Designing an antibody Fv against a PadR domain protein

The target is the transcription regulator PadR N-terminal domain-containing protein from Gemmatimonadota.

Target sequence (residues unprefixed): MSNTSFLAGTLELIVLQLLRAEPTNGYDLTLRIQAISNDVLNVNAGSLYPALYRLEQRGLLRATWEKSESGRRTKVYSVTTAGRSHLSEQLESWERFSGAVAAILRVT

Starting Fv (heavy chain H:, light chain L:, each numbered sequentially): VH: QVQLVQSGAEVKKPGASVKVSCKASGYTFTGFYTHWVRQAPGQGLEWMGYINSGDGNTKYNEKFRGKATMTSDTSASTAYMELSSLRSDDTAVYYCARRSLTYPGLHYWGQGTTVTVSS VL: DIVMTQSPSTLSASVGDRVTITCKASQDIDDWLAWYQQKPGKAPKLLISDASTLASGVPSRFSGSGSGTEFTLTISSLQPDDFATYFCQQLLTRVATFGQGTKLEIK

Modelled complex:
């Protein structure tokens, strides 16, 4: 499976959705994407961390530095109120887009 | 449907240990944190910590660091919490719980496991 | 840690009353707040997420409001089934602390 097949904006949607549920560090986020998608989606650091940075710069995510149990510092992300509003809008757009594509692909 | 089923009630003497289990079904176990919540008799809810079922990483409430040890077995879709060096004030109901993607918050709860510590 | 303080600790009311329970956070948590109902001998039940969003199956007489540091849970017309203890929980940080609880007693 390759994460190079992500549609524009899809990674940001997934990130916002998962971080809405729980504050999570970037590494754990990659693991959750893989697990929940049954390994269909495989996100690398080269795509994930730029997406996290862009979302944080737009005020859609908040981040704090925390010590892990091993003593390493880790950056923990959570969704802001603005990020939750953006997610709601993007989920509506996704439902319309994916529904339209599905209908077209089933035309006989 | 998401379901969390916990092990049965335990009665222990001071100084012993106990391991509570929480078996998950109806979801990808490794994709979610399993939270543990304590409720002493007549008292409120206390968040104890969570375990990332996917890699075993934990976050503890500092009050319970050293008292509680959280682990998981991904092949059995089961989370565990072990309490060590039990004292009478460890008597409580212990819940496992999971957050929802639809409703942030602990939406899914186990039935609770009563641990009673008495001499 | 973020301290969550509920008031009142105990509330007595009659069927049909409008009741309000308050939860205050020690710092700004935006609207990262959940409300739970717990009946004796049962696990807590999620009522409200994101300060104001009702969970599935929760009666519409329950409502939540607030953001920042002050939040309220309102029951518009109290029913006998609403006798329970209510908890708030902040969800902004990984150490997701609960309020101490409010026991609602029906007269």
């Amino acid at each position: 499976m390759s994460n190079t097949s992500f549609l524009a904006g899809t990674l940001e949607l997934i990130v916002l959705q998962l971080l809405r549920a729980e504050p999570t560090n970037g590494y754990d986020l990659t693991l959750r994407i893989q697990a929940i998608s049954n390994d269909v989606l495989n996100v690398n650091a080269g795509s994930l961390y730029p997406a996290l940075y862009r979302l944080e710069q737009r005020g859609l995510l908040r981040a704090t530095w925390e010590k892990s149990e091993s003593g390493r510092r880790t950056k923990v992300y959570s969704v802001t109120t603005a990020g939750r509003s953006h997610l709601s809008e993007q989920l509506e757009s996704w439902e319309r887009f994916s529904g339209a594509v599905a209908a077209i692909l089933r035309v006989t | 449907q998401v379901q969390l089923v916990q092990s049965g009630a335990e009665v222990k003497k001071p100084g012993a240990s106990v391991k509570v289990s929480c078996k998950a079904s109806g979801y990808t176990f490794t994709g979610f944190y399993t939270h543990w919540v304590r409720q002493a008799p007549g008292q409120g809810l206390e968040w104890m910590g969570y375990i990332n079922s996917g890699d075993g990483n934990t976050k503890y409430n500092e009050k319970f660091r050293g008292k509680a040890t959280m682990t998981s077995d991904t092949s059995a879709s089961t989370a565990y919490m072990e309490l060590s060096s039990l004292r009478s004030d460890d008597t409580a109901v212990y819940y496992c719980a999971r957050r929802s993607l639809t409703y942030p918050g602990l939406h899914y709860w186990g039935q609770g496991t009563t641990v009673t510590v008495s001499s | 840690d973020i301290v969550m303080t509920q008031s009142p600790s105990t509330l007595s009311a009659s069927v049909g009353d409008r009741v309000t329970i308050t939860c205050k956070a020690s710092q700004d948590i935006d609207d990262w707040l959940a409300w739970y109902q717990q009946k004796p001998g049962k696990a807590p039940k999620l009522l409200i997420s994101d300060a104001s969003t009702l969970a599935s199956g929760v009666p519409s007489r329950f409502s939540g409001s607030g953001s920042g540091t002050e939040f309220t849970l309102t029951i518009s017309s109290l029913q006998p089934d609403d006798f329970a203890t209510y908890f708030c929980q902040q969800l902004l940080t990984r150490v997701a602390t609960f309020g101490q609880g409010t026991k609602l007693e029906i007269k």

The structures are computed, so every effect on binding is a prediction rather than a measurement.

Trial 1. How does H:T28M/H:L101Q affect the starting design?

Prediction: It impairs binding. In CDR-H1, methionine rests against A35 as threonine did, but in CDR-H3, glutamine gives up leucine's packing on L18 and only grazes A21 and I36. Either substitution could be responsible. The starting Fv remains the working design until a trial improves on it.

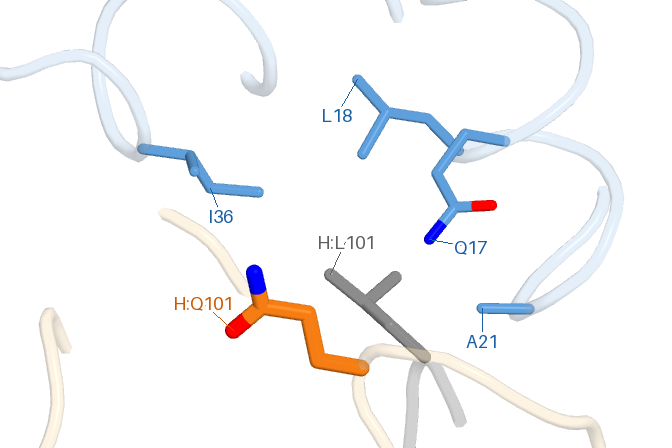
H:L101Q near Q17, L18, A21 and I36, with the old side chain gray, the new one orange and target residues blue. Here and below, any dashes link polar atoms that lie close in one sampled model; a bond that most other predictions lack is treated as absent in the text.

Trial 2. What follows from the charge reversals H:R99D/L:D30R?

Prediction: The pair is strongly deleterious. Originally, H:R99 in CDR-H3 hydrogen-bonds to the A21 backbone and lies against E22, while L:D30 in CDR-L1 pairs with R62. The variant cannot be placed reliably on the target, so repulsion from E22 and R62 is only an inference.

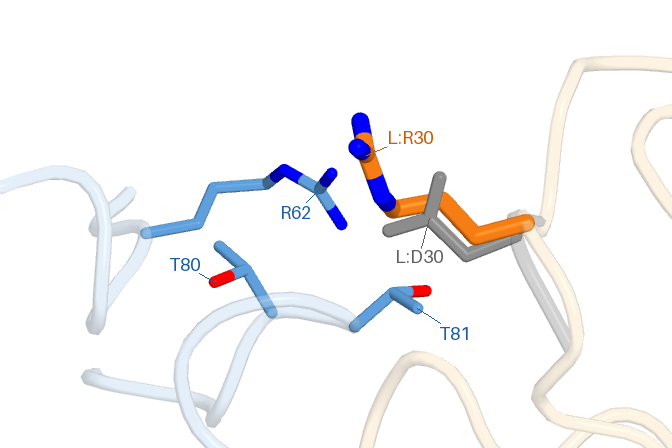
L:D30R, superimposed on the earlier pose, near R62, T80 and T81.

Trial 3. What does L:D30T/L:D31T do in CDR-L1?

Prediction: Binding is expected to weaken. The salt bridge to R62 dwindles to a glancing contact, and the one to R84 becomes a hydrogen bond. Neutral threonines probably complement these arginines less well than carboxylates do.

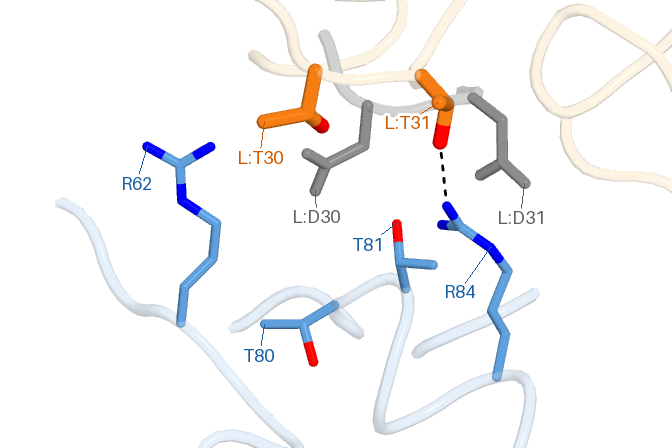
L:D30T/L:D31T beside R62, T80, T81 and R84.

Trial 4. How does L:L92Y/L:R94E in CDR-L3 fare?

Prediction: It is deleterious. Tyrosine packs against R62, which leucine only brushed, but glutamate replaces a salt bridge to E66 with a like charge and loses the packing on V76. Repulsion may contribute, as may lost bonds elsewhere to D28, R62 and V79.

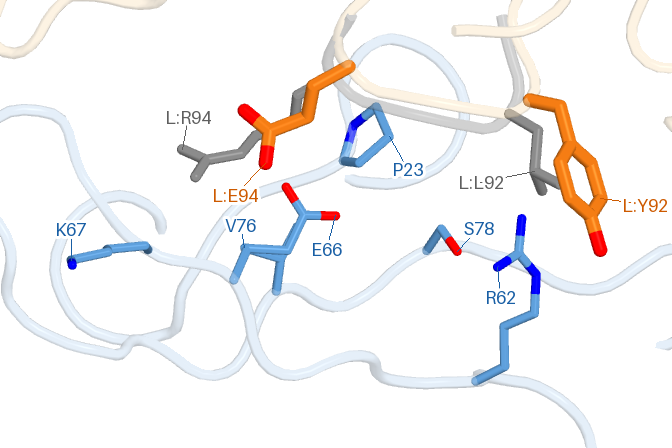
L:L92Y/L:R94E with R62, E66 and V76.

Trial 5. What is the effect of H:R99P/L:D50N?

Prediction: Modeled binding is impaired. Proline still meets E22 but cannot donate arginine's hydrogen bond to A21. In CDR-L2, asparagine stays against R84 without aspartate's salt bridges to R20 and R84. Contact alone seems a poor replacement for these polar interactions.

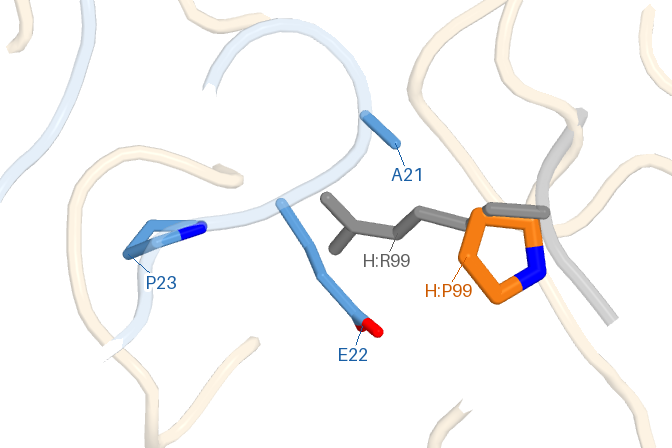
H:R99P beside A21, E22 and P23.

Trial 6. What happens with H:T28M/H:L101D?

Prediction: The substitutions impair binding. Methionine keeps the A35 contact, while aspartate leaves L18 and scarcely reaches A21. Lost hydrophobic packing is one possible cause, but this trial shares H:T28M with trial 1, so neither shows that leucine is required.

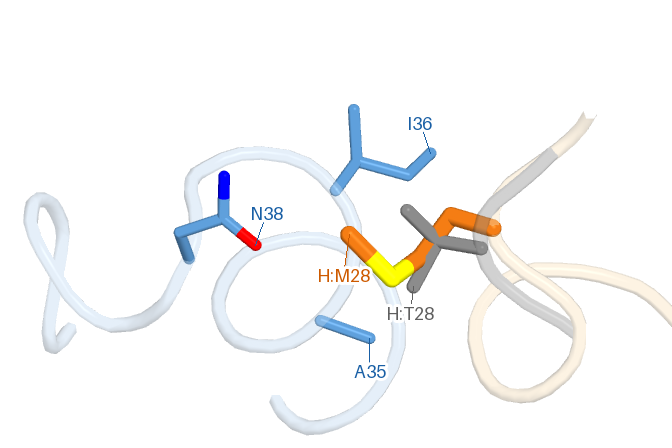
H:T28M near A35, I36 and N38.

Trial 7. How does H:F32P/L:D31T compare with the working design?

Prediction: It is expected to be deleterious. Proline removes the CDR-H1 ring that lay on I36, and threonine forfeits the R84 salt bridge. Nearby H:T28, H:G31 and H:H35 also lose contacts, suggesting that proline disturbs the loop.

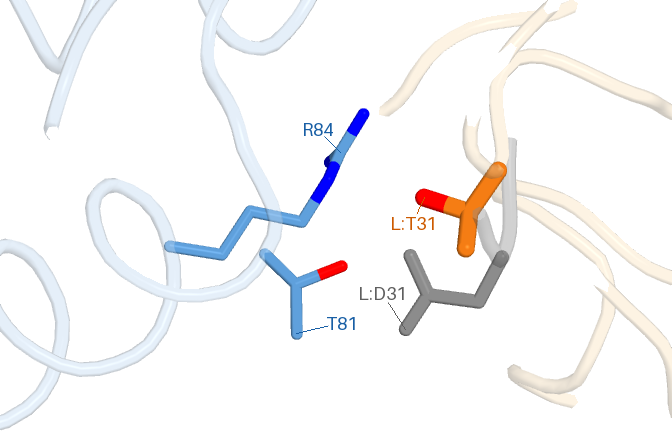
L:D31T beside T81 and R84.

Trial 8. What comes of H:H35Y/H:S100T?

Prediction: Binding is impaired in the model. Tyrosine preserves histidine's hydrogen bond from CDR-H1 to E22, and threonine, like serine, only skims A21. These contacts do not explain the result, though H:F32 and H:P104 lose their packing on I36 and R20.

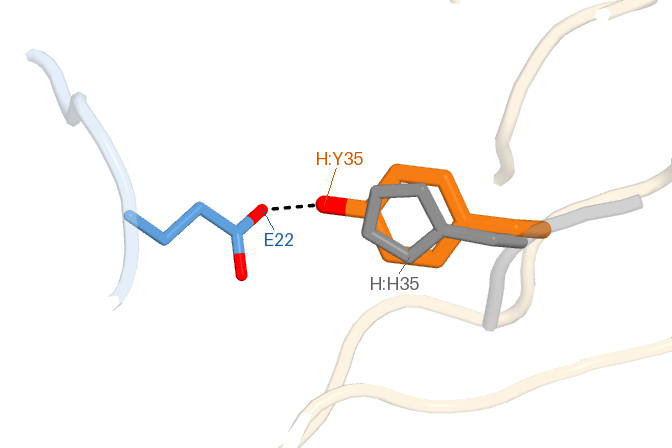
H:H35Y next to E22.

Trial 9. How does the design respond to H:G31L/L:L91I?

Prediction: The effect is severely deleterious. Beforehand, the H:G31 backbone in CDR-H1 hydrogen-bonds to R32, and L:L91 in CDR-L3 hardly meets P23. No dependable model of the new complex emerges, leaving the cause unresolved.

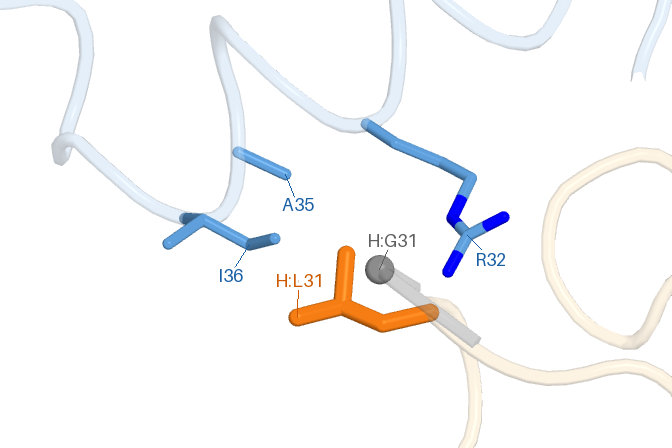
H:G31L with R32, A35 and I36.

Trial 10. What does L:W32Q/L:D50K do?

Prediction: It greatly impairs binding. Glutamine in CDR-L1 loses tryptophan's packing on R20 and V79 and its hydrogen bond to the V79 backbone. Lysine puts a positive charge beside R84, where aspartate bridged both R20 and R84. Lost packing and repulsion plausibly add together.

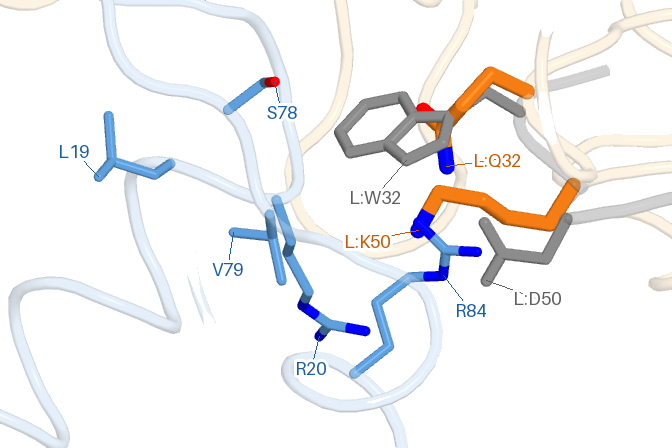
L:W32Q/L:D50K near R20, V79 and R84.

Trial 11. What results from H:P104L/L:R94T?

Prediction: The pair is about neutral and is not kept. Leucine in CDR-H3 only grazes R20, where proline packed, and threonine gives up the E66 salt bridge and V76 packing. A new hydrogen bond from H:Y33 to T24 may compensate in part, but the contacts do not fully explain this tolerance.

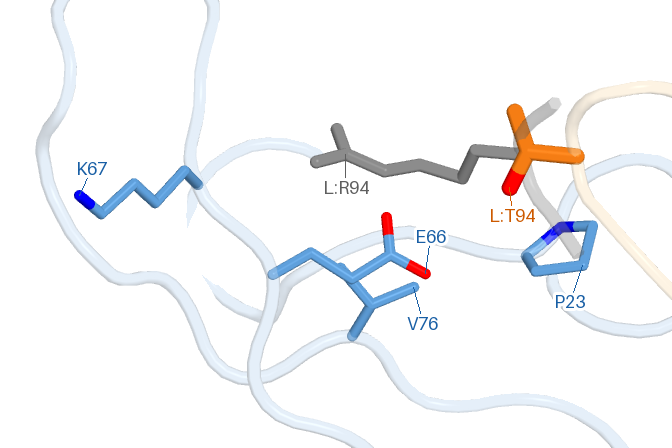
L:R94T among P23, E66, K67 and V76.

Trial 12. How does H:T28Y/H:H35I fare?

Prediction: It is deleterious. Tyrosine extends threonine's packing on A35 to include I36, but H:F32 loses its own contact there. Isoleucine's nonpolar side chain cannot keep the hydrogen bond to E22, which may be part of the cost.

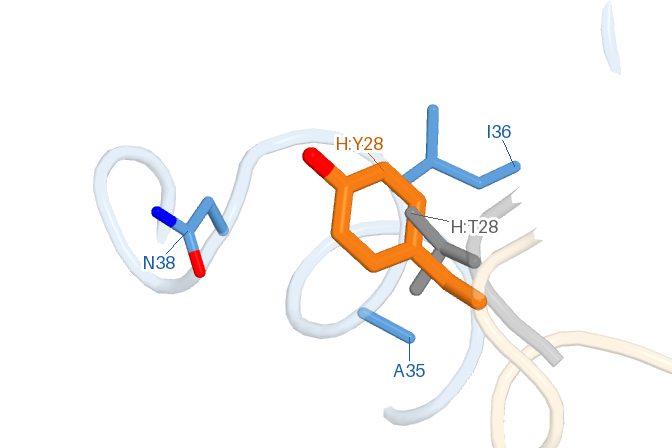
H:T28Y beside A35, I36 and N38.

Trial 13. What is the effect of adding aromatic rings with H:G31Y/H:R99F?

Prediction: Together they impair binding. Tyrosine retains the backbone bond to R32 and adds packing on target residues L31 and A35, while H:T28 and H:F32 lose theirs. Phenylalanine lies against A21 and E22 without arginine's hydrogen bond or charge. The new packing apparently does not repay these losses.

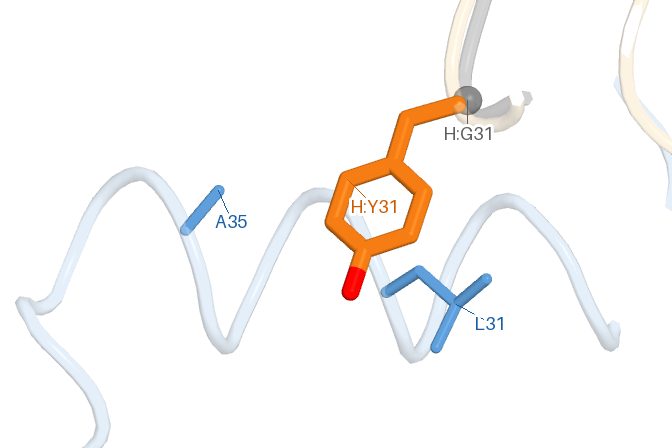
H:G31Y near target L31 and A35, with the old binder superimposed on the new pose.

Trial 14. What happens with H:F32Y/H:T58I?

Prediction: The pair improves binding and enters the working design. Tyrosine keeps a ring on I36, and isoleucine in CDR-H2 packs against E69, which threonine barely reached. Hydrogen bonds also appear from H:Y33 to T24 and from the H:L101 backbone to Q17. The gain may come from adding contacts while preserving the aromatic one, though neither substitution is tested alone.

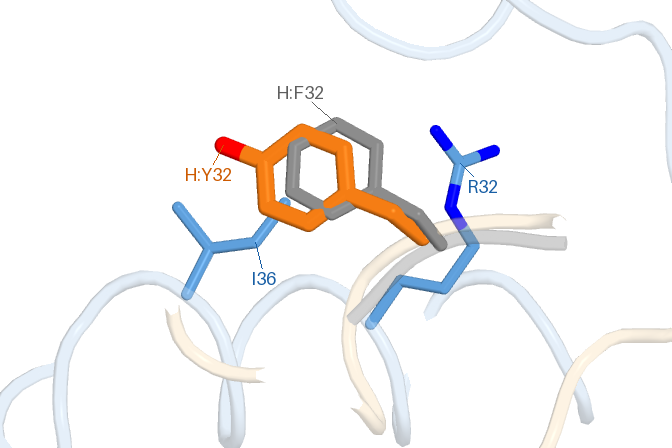
H:F32Y beside R32 and I36.

Trial 15. What does H:L101N/L:D30E do to this working design?

Prediction: It is beneficial, and both substitutions carry forward. Asparagine trades leucine's contacts with Q17 and L18 for packing on I36, closer than glutamine or aspartate came in earlier trials. L:D30 at this stage hydrogen-bonds to T81, whereas glutamate forms a salt bridge with R62, perhaps through its longer reach. Either could offset the loss of L:W32 packing on V79.

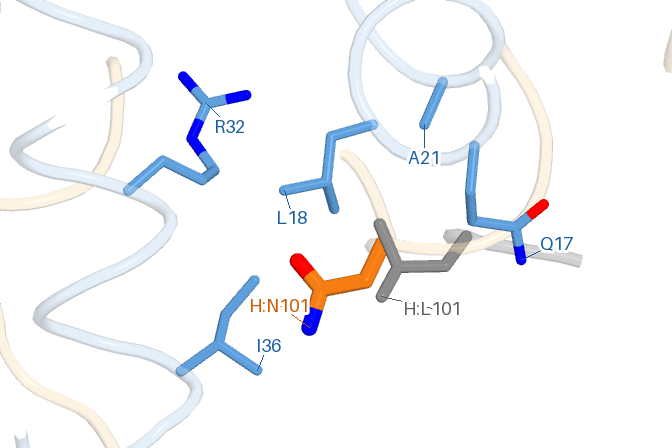
H:L101N among Q17, L18, A21, R32 and I36.

Trial 16. How does H:T28K/H:Y32W in CDR-H1 fare?

Prediction: Binding is expected to improve, and the variant becomes the working design. Lysine keeps the A35 packing while its charged tip reaches D39. Tryptophan covers R32 and I36 as tyrosine did, and the H:N101 backbone gains a bond to Q17. The new salt bridge and broader ring are both plausible contributors.

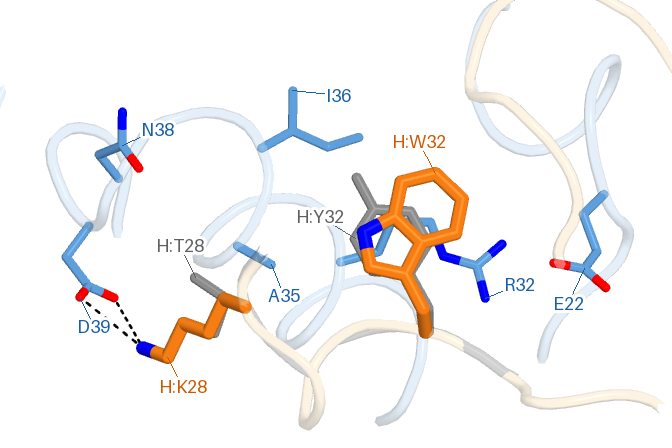
H:T28K/H:Y32W with R32, A35, I36 and D39.

Trial 17. What follows from H:I58V/L:R94Y?

Prediction: The pair sharply impairs binding and is discarded. Valine still meets E69. Tyrosine retains packing on E66 and V76 but loses the E66 salt bridge and a hydrogen bond to the P23 backbone. Heavy-chain contacts with T24, Y27 and D28 also disappear. Since trial 11 tolerates losing that salt bridge, the bulky ring or these wider changes may matter more.

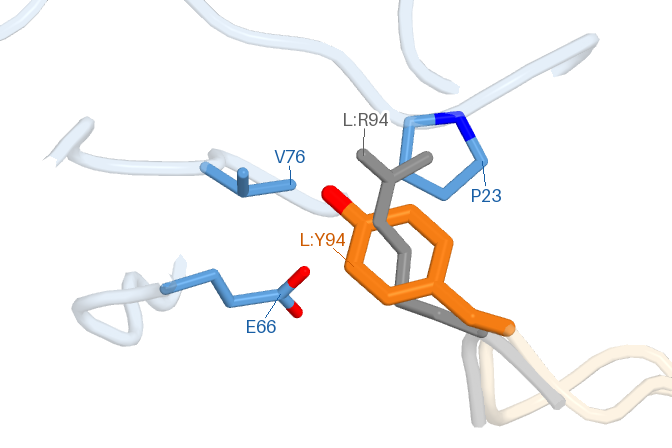
L:R94Y near P23, E66 and V76.

The best design comes from trial 16 and is predicted to bind far better than the start, with a confidently modeled interface. It carries H:T28K/H:F32W/H:T58I/H:L101N/L:D30E.

Final sequence: VH: QVQLVQSGAEVKKPGASVKVSCKASGYKFTGWYTHWVRQAPGQGLEWMGYINSGDGNIKYNEKFRGKATMTSDTSASTAYMELSSLRSDDTAVYYCARRSNTYPGLHYWGQGTTVTVSS VL: DIVMTQSPSTLSASVGDRVTITCKASQDIEDWLAWYQQKPGKAPKLLISDASTLASGVPSRFSGSGSGTEFTLTISSLQPDDFATYFCQQLLTRVATFGQGTKLEIK

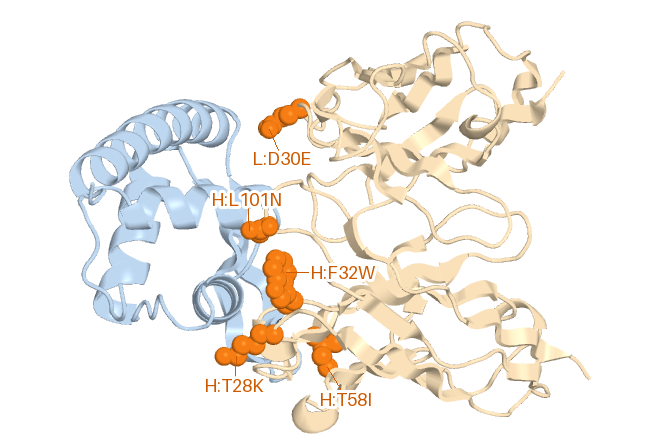
The final complex, with the target pale blue, the binder pale orange and side chains that differ from the start as orange spheres.

The predictions favor a binder that matches this target's charged patches. Acidic side chains at L:30, L:31 and L:50 face R62, R84 and R20. Basic ones at H:28, H:99, H:59 and H:65 meet D39, E22, E66 and E69, respectively. Arginine at L:94 also suits E66, although threonine is tolerated in one pairing.

For packing, they favor an aromatic ring at H:32 and asparagine at H:101 against I36, with isoleucine at H:58 against E69. The best model also keeps hydrogen bonds from H:Y33 and H:N52 to D28, H:H35 to E22, and the H:G31 backbone to R32.

They disfavor neutralizing or reversing the light-chain acids, replacing H:R99 or H:H35, enlarging H:G31, placing proline at H:32, and putting glutamate or tyrosine at L:94. Because every trial changes two residues, each single-position preference remains an inference.